Side-chain substitutions in a minibinder against a transposase N-terminal domain

The site poses a problem of shape and of polarity. Its helical surface alternates aromatic and aliphatic side chains with glycines, which have none, and is bordered by polar groups on strands and loops. A binder must cover this uneven surface without stranding charges or hydrogen-bonding groups. The target is a protein containing a transposase IS111A/IS1328/IS1533 N-terminal domain, and the binder is a 70-residue minibinder. Every structure and binding effect described here is predicted by computation, not measured.

Target sequence: MKRRIIGIDVGKNGGIVVYDTENNKLLECIKMPPTPKDLLDFLSIYKENSVCYLERVNGMTGQSASASFVFGESYGQLTMGLIACGIPTVTVSPQTWQKTIGLRNTDKLGKTEWKNILKKKAQQLFPYAKVTLATSDALLICEYGRIKEKE

Starting binder: DDDDDDLTPAERARIRRFARLLRAALGDTMTDRERRLYRRVMRRPTARNFIRFIQTVIDFNDARVREAAQ

The two are predicted to dock like this:
Amino acid sequence: MKRRIIGIDVGKNGGIVVYDTENNKLLECIKMPPTPKDLLDFLSIYKENSVCYLERVNGMTGQSASASFVFGESYGQLTMGLIACGIPTVTVSPQTWQKTIGLRNTDKLGKTEWKNILKKKAQQLFPYAKVTLATSDALLICEYGRIKEKE
Amino acid sequence: DDDDDDLTPAERARIRRFARLLRAALGDTMTDRERRLYRRVMRRPTARNFIRFIQTVIDFNDARVREAAQ
Repeated sequence: MKRRIIGIDVGKNGGIVVYDTENNKLLECIKMPPTPKDLLDFLSIYKENSVCYLERVNGMTGQSASASFVFGESYGQLTMGLIACGIPTVTVSPQTWQKTIGLRNTDKLGKTEWKNILKKKAQQLFPYAKVTLATSDALLICEYGRIKEKE
Repeated sequence: DDDDDDLTPAERARIRRFARLLRAALGDTMTDRERRLYRRVMRRPTARNFIRFIQTVIDFNDARVREAAQ
């Protein structure tokens, strides 16, 4: 098993989580660093003996071209950092990691309500972490990675 | 293509610039599939094409990292 599991919710409003599998500790739970340099510096600290779990996105959701462009720049910057640091990466769909964590939207909840349910779950799994809406999905993606790395 | 209609010339230029940076970072390690998607982005710099190229780069990066570790 890799010593570090890195969970990433891609985008400037997302977050990065680093988990130490040897000490069973959350090492980092931060919002996405604001610059490509800050992102690269952060990844460089944790690059050794690590695996990154990253949400897979098809750019064919109903998003505007402008929104897709902004996401694409953020995704590209992250990809450059992962390449530069040599960090192996597993991608996973939102549906898959949510299902694996035992969460399902009952079709009645709006986006804001559902995000708050995800945040509550992240806080339950990581009771000592400062969980925000920016970091909750990254925490859950990291938990997905912990489950998959034990299999 | 909905993505073509919405992007400004400046946004398209930034997509091309970023695609060139990714190409430079990958160098000789680019697969034929990545090269084809790179050329598609350079020809038609839509957000859709850009994201597809990035996803393909990250998909192949896992194999590159494992191979380098051996």

The binder meets the target through its first and third helices and its N-terminal loop. Each candidate is made from, and compared with, the working design, the best one so far. Substitutions are always in the binder.

The first candidate changes Leu7 to Phe in the N-terminal loop, where the leucine rests against the target's Ala65 and Phe69. This is predicted to weaken binding. The ring keeps both partners, but the binder's Ala47 and Ile51 lose touch with target Phe69 and Ser68, respectively, suggesting that the extra bulk shifts the neighbouring helix.

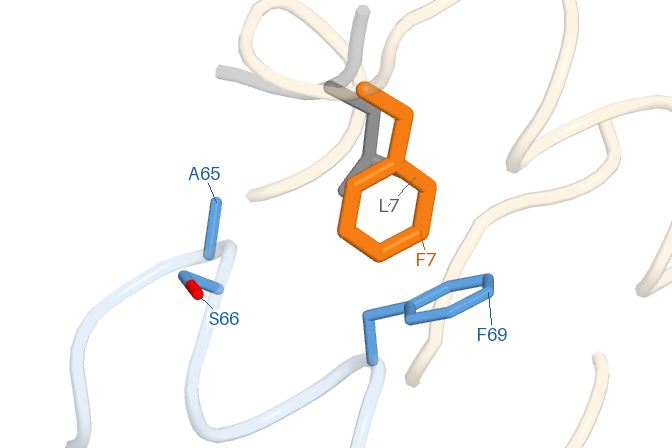
Leu7 to Phe beside target Ala65, Ser66 and Phe69, with the old side chain gray, the new one orange and target residues blue. Each close-up shows one of several predicted models, with close polar atoms joined by dashes; a bond that most other predictions lack is treated as absent in the text.

The next candidate combines Glu11 to Asp with Ile54 to Phe. Glu11, in the first helix, touches target Phe69, while Ile54, in the third, lies against target Tyr75, Gly76 and Thr79. Predicted binding weakens greatly, and the binder cannot be placed reliably. A ring may be too large for position 54, but the shortened acid could also be responsible.

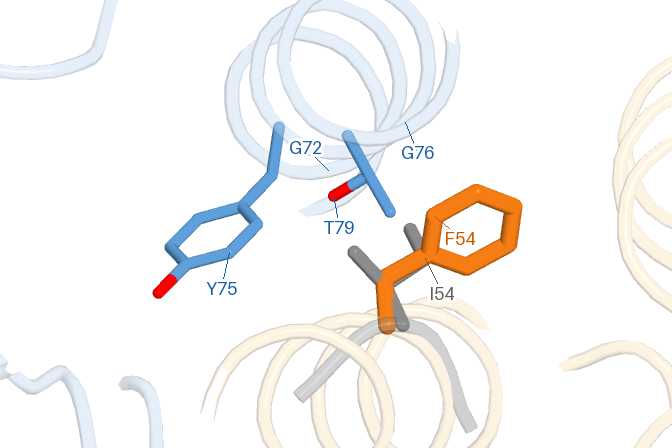
Ile54 to Phe, with target Gly72, Tyr75, Gly76 and Thr79.

Glu11 to Phe is paired with Leu22 to Val, at first-helix positions that contact target Phe69 and Met80, respectively. Together they are predicted to weaken binding. Phe11 adds target Ser66 and Val22 retains Met80, but the binder's Leu7 leaves Phe69 and its Ala25 leaves Met80. Either crowding by the ring or the valine's shorter reach could account for the loss.

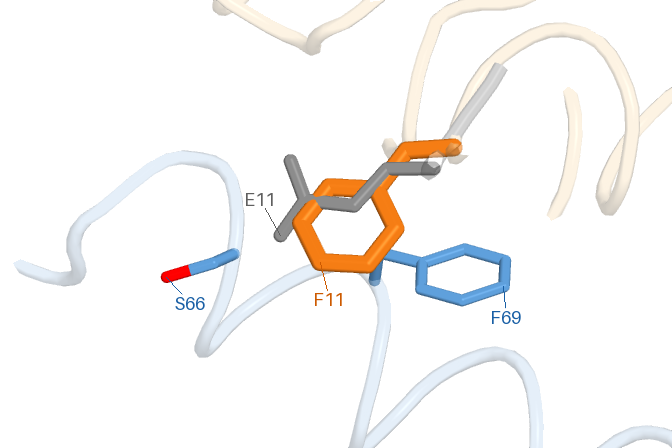
Glu11 to Phe, with target Ser66 and Phe69.

In the third helix, Phe50 to Leu accompanies Val65 to Leu. Phe50 covers target Gly72, and Val65 meets the target loop at Gly86 and Pro88. The prediction is weaker binding. Both leucines keep the original partners, so their own contacts do not explain the result, although a flat ring may cover a glycine better than leucine does.

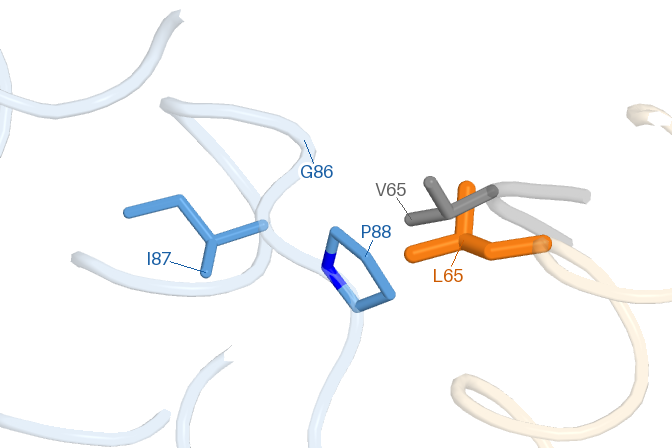
Val65 to Leu, with target Gly86, Ile87 and Pro88.

Leu7 to Phe returns alongside Phe50 to His, replacing the residues that touch target Ala65 and Phe69 and target Gly72, respectively. This pair is also predicted to weaken binding. The new rings reach the same partners, but the binder's Ala47 separates from target Ser68 and Phe69. Since Phe7 is unfavorable alone, the histidine's share is unknown.

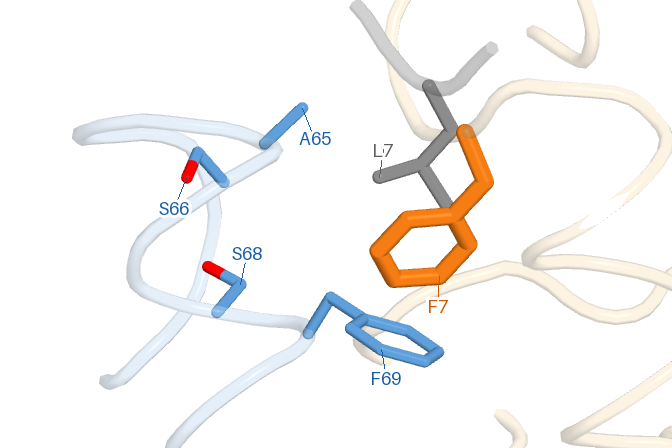
Leu7 to Phe, with target Ala65, Ser66, Ser68 and Phe69.

Another candidate makes Ala47 to Phe and Ile51 to Leu, one turn apart in the third helix. Ala47 touches target Ser68 and Phe69, and Ile51 touches target Ser68, Gly72 and Tyr75. The pair is predicted to weaken binding sharply. Phe47 now meets target Met60 and Ser68, while Leu51 trades its helical partners for the target's Val57 and Gly59. The helix appears to be displaced, by either substitution or both.

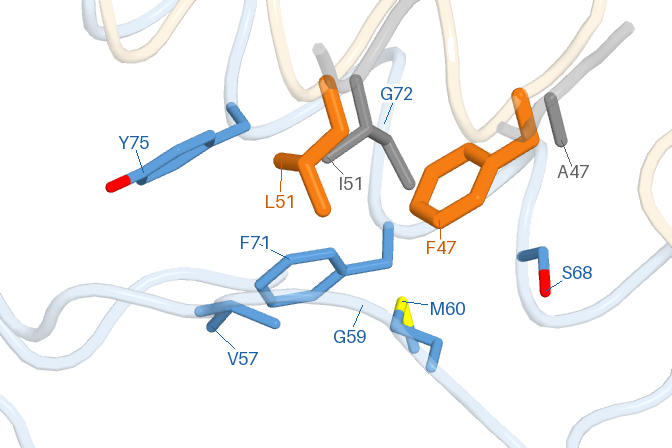
Ala47 to Phe and Ile51 to Leu, with target Val57, Gly59, Met60, Ser68, Phe71, Gly72 and Tyr75.

Asp6 to Met alters a loop residue that lies against target Ala65. Predicted binding is essentially unchanged, and the working design keeps the aspartate. The methionine only grazes Ala65, suggesting that this peripheral contact contributes little.

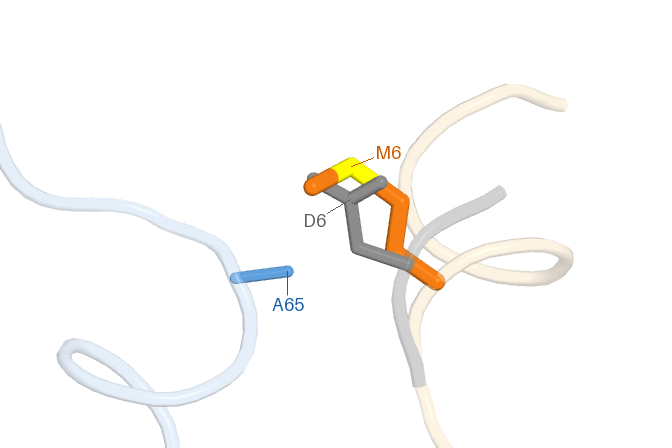
Asp6 to Met, with target Ala65.

Arg52 to Leu is combined with Val57 to Gln, both in the binder's third helix. Arg52 has no persistent partner on the target, whereas the valine contacts target Thr79. A large loss of binding is predicted, with no dependable arrangement of the complex. Putting a polar amide into a nonpolar contact is a plausible cause, though it is not tested separately.

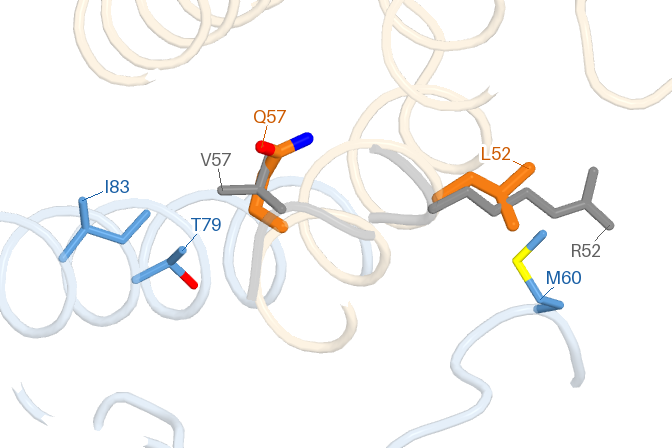
Arg52 to Leu and Val57 to Gln, with target Met60, Thr79 and Ile83.

Leu7 to Gly removes the side chain that lies against target Ala65 and Phe69. Binding is predicted to weaken. Glycine keeps only a marginal contact with Phe69 and probably loosens the loop. Taken with the phenylalanine result, this suggests that a medium-sized nonpolar residue suits the position.

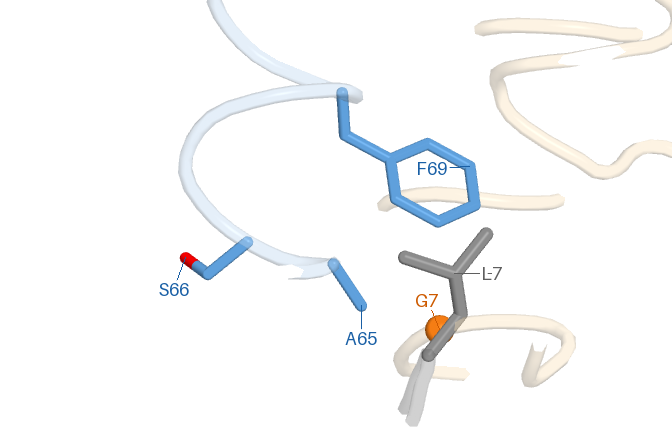
Leu7 to Gly, with target Ala65, Ser66 and Phe69.

Arg52 to Phe changes, on its own, a residue with no lasting target contact. The prediction shows no appreciable difference in binding, and the substitution is not retained. The ring finds no partner either. This tolerance points toward Gln57 as the cause of the earlier loss, although leucine at 52 remains untested alone.

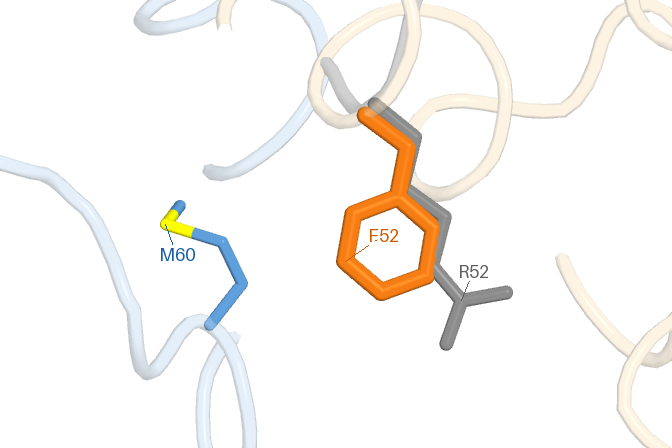
Arg52 to Phe, with target Met60.

Near the end of the third helix, Asn61 to Asp is made with Val65 to Ile. Asn61 lightly brushes target Leu82, Ile83 and Ile87, and Val65 contacts target Gly86 and Pro88. The candidate is predicted to weaken binding greatly, and its placement becomes uncertain. Aspartate brings a charge near nonpolar groups and lacks the amide's hydrogen-bond donor, which may be costly, but the larger isoleucine could contribute.

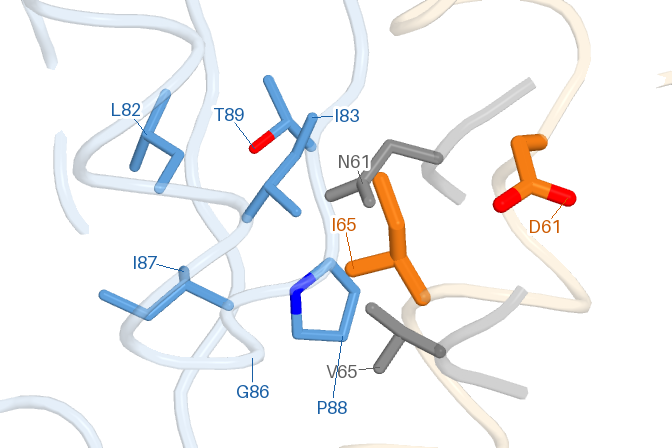
Asn61 to Asp and Val65 to Ile, with target Leu82, Ile83, Gly86, Ile87, Pro88 and Thr89.

Leu22 to Phe enlarges a first-helix residue whose only target partner is Met80. The substitution is predicted to strengthen binding and enters the working design. The ring spans target Gly76, Thr79, Met80 and Ile83, while the binder's Phe18 gives up Met80. It probably fills a nonpolar hollow beside the glycine that leucine leaves partly empty.

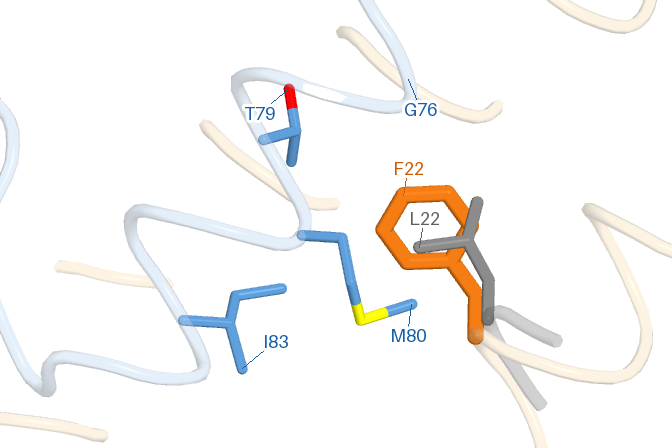
Leu22 to Phe, with target Gly76, Thr79, Met80 and Ile83.

Glu11 to Gln and Ala47 to Gln follow. Both original residues touch target Phe69, and Ala47 also touches target Ser68. Predicted binding is much weaker. The glutamines keep those partners, but the binder's Phe50 loses target Gly72, and its Ile51 loses target Ser68 and Phe71. A longer side chain at 47 may prop the third helix away, as the phenylalanine there may have done.

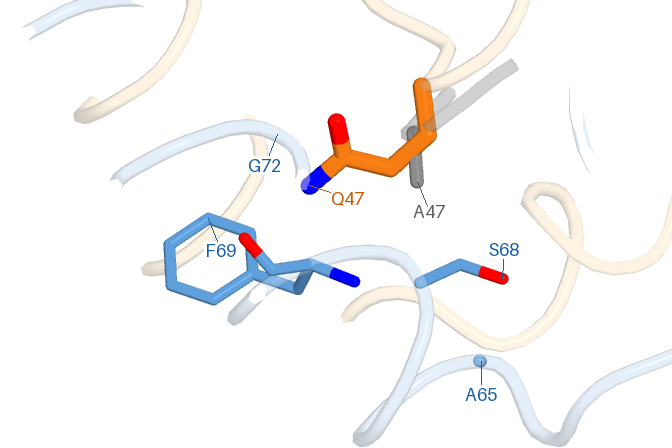
Ala47 to Gln, with target Ala65, Ser68, Phe69 and Gly72.

Asp59 to Glu is paired with Asp62 to Ala in the third helix. In the working design, Asp59 hydrogen-bonds to target Thr91, and Asp62 only skims target Pro88 and Thr89. Stronger binding is predicted, and both substitutions are carried forward. Glu59 forms a salt bridge with target Arg56, as Asp59 does in the starting design, and Ala62 remains marginal. The longer acid may reach the arginine more easily, or removing the charge at 62 may help.

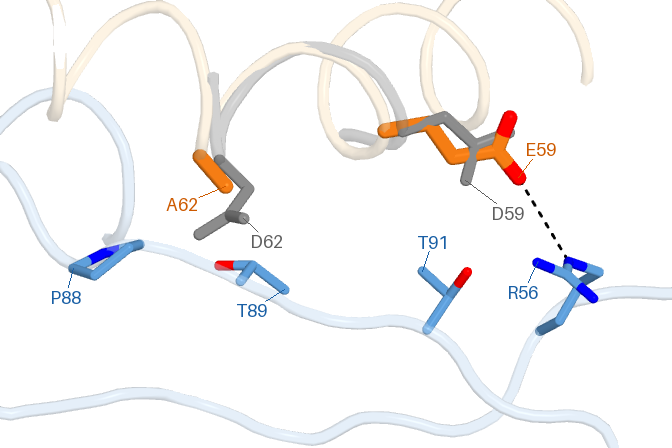
Asp59 to Glu and Asp62 to Ala, with target Arg56, Pro88, Thr89 and Thr91.

Ile51 to Phe replaces a residue now nestled among target Met60, Ser68, Phe71, Gly72 and Tyr75. This is predicted to weaken binding severely. The ring gains the target's Val57 but loses Ser68 and Gly72, and the binder's Gln55 no longer hydrogen-bonds to Tyr75. The phenylalanine seems unable to sit as close to the target helix as isoleucine does.

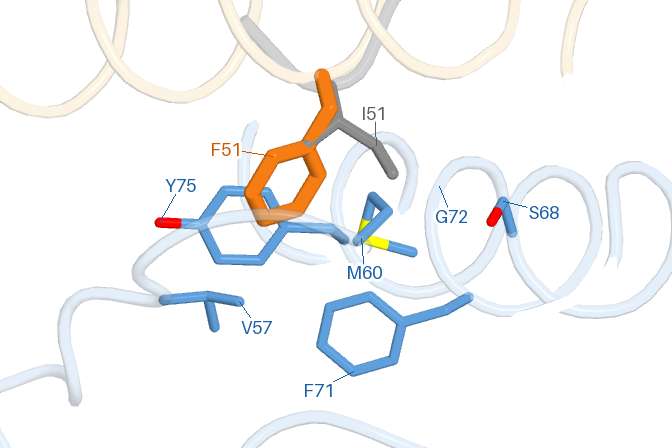
Ile51 to Phe, with target Val57, Met60, Ser68, Phe71, Gly72 and Tyr75.

Glu11 to Gln is next tried with Phe60 to Asn. Glu11 lies against target Phe69, while Phe60, in the binder's third helix, has no regular target contact. The combination is predicted to strengthen binding and becomes the working design. Gln11 keeps Phe69, Asn60 stays clear of the target, and the binder's Glu59 gains target Thr91. These contacts explain little, and neither substitution can be credited alone. The result does make Gln47 the likelier cause of the loss with paired glutamines.

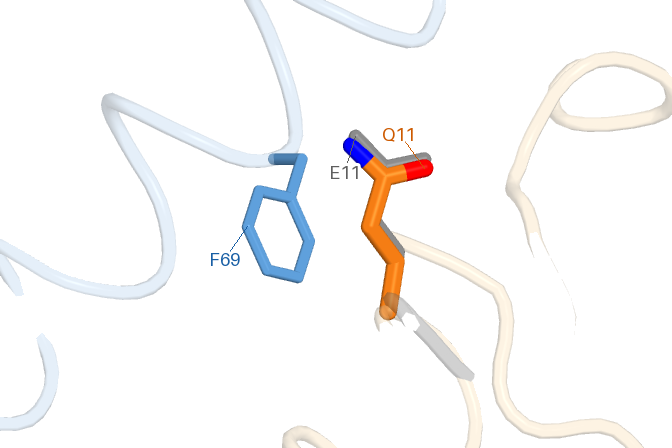
Glu11 to Gln, with target Phe69.

Ile54 to Trp puts an indole where isoleucine meets target Tyr75, Gly76 and Thr79. The predicted effect is a steep weakening of binding. Tryptophan exchanges Thr79 for target Gly72, while the binder's Phe18 loses Gly76 and its Ile51 loses target Phe71 and Tyr75. The ring probably wedges the surfaces apart, consistent with the earlier candidate containing Phe54.

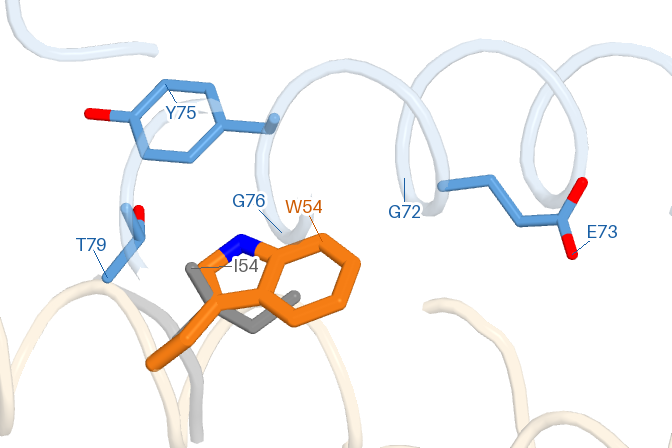
Ile54 to Trp, with target Gly72, Glu73, Tyr75, Gly76 and Thr79.

Ile51 to Val trims one carbon from the side chain contacting target Met60, Phe71, Gly72 and Tyr75. It is predicted to weaken binding. Valine retains Met60 and Tyr75 and gains the target's Val57, but loses Phe71 and Gly72, and the binder's Ile54 also leaves target Gly76 and Thr79. With the leucine and phenylalanine candidates, this suggests that both the length and the branching of isoleucine matter.

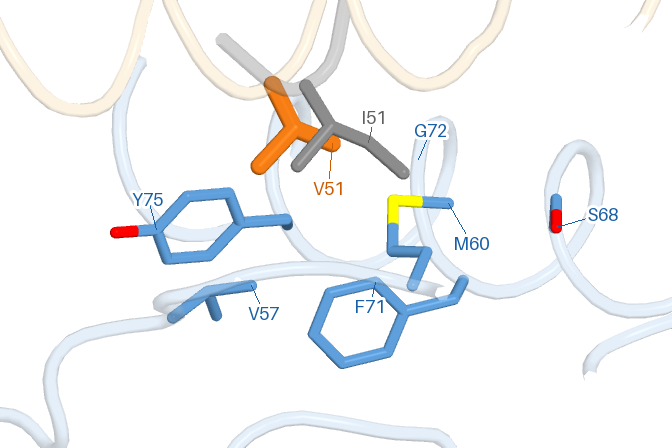
Ile51 to Val, with target Val57, Met60, Ser68, Phe71, Gly72 and Tyr75.

The best design overall carries Glu11 to Gln, Leu22 to Phe, Asp59 to Glu, Phe60 to Asn and Asp62 to Ala. It is predicted to bind far more strongly than the starting design, and its interface is modelled with confidence.

Final binder: DDDDDDLTPAQRARIRRFARLFRAALGDTMTDRERRLYRRVMRRPTARNFIRFIQTVIENNAARVREAAQ

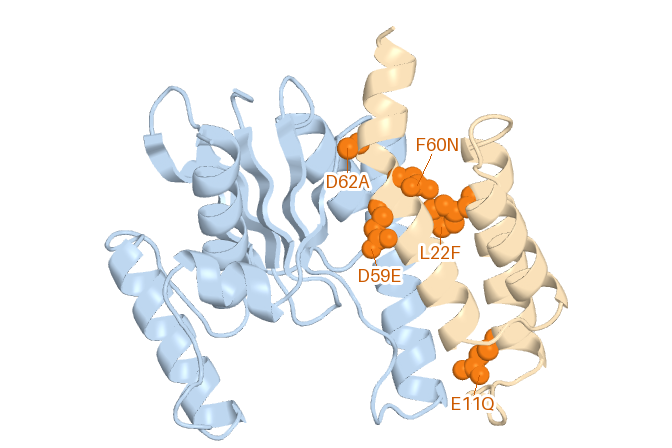
The whole final complex, with the target pale blue, the binder pale orange and the side chains that differ from the start as orange spheres.

Against this target, the predictions favor a closely fitted nonpolar core. Phenylalanine at binder position 22 covers the target surface from Gly76 to Ile83, the only gain traced to a single substitution, and Phe18 and Phe50 lie over target Gly76 and Gly72. Isoleucine suits binder positions 51 and 54, on either side of the contact with target Tyr75, and leucine suits position 7, beside target Phe69. Paired substitutions suggest, less firmly, keeping alanine at 47 and valine at 57 and 65.

Polar groups complete the modelled interface. The binder's Arg14 and Glu59 form salt bridges with target Glu73 and Arg56, its Gln55 hydrogen-bonds to target Tyr75 and the Val57 backbone, and its Asn61 to target Thr89 and the Ile87 backbone. Binder positions 6 and 52 appear tolerant. The predictions disfavor aromatic rings at 7, 51 and 54, smaller residues at 7 and 51 and, more tentatively, bulk at 47, a polar group at 57 or an acid at 61.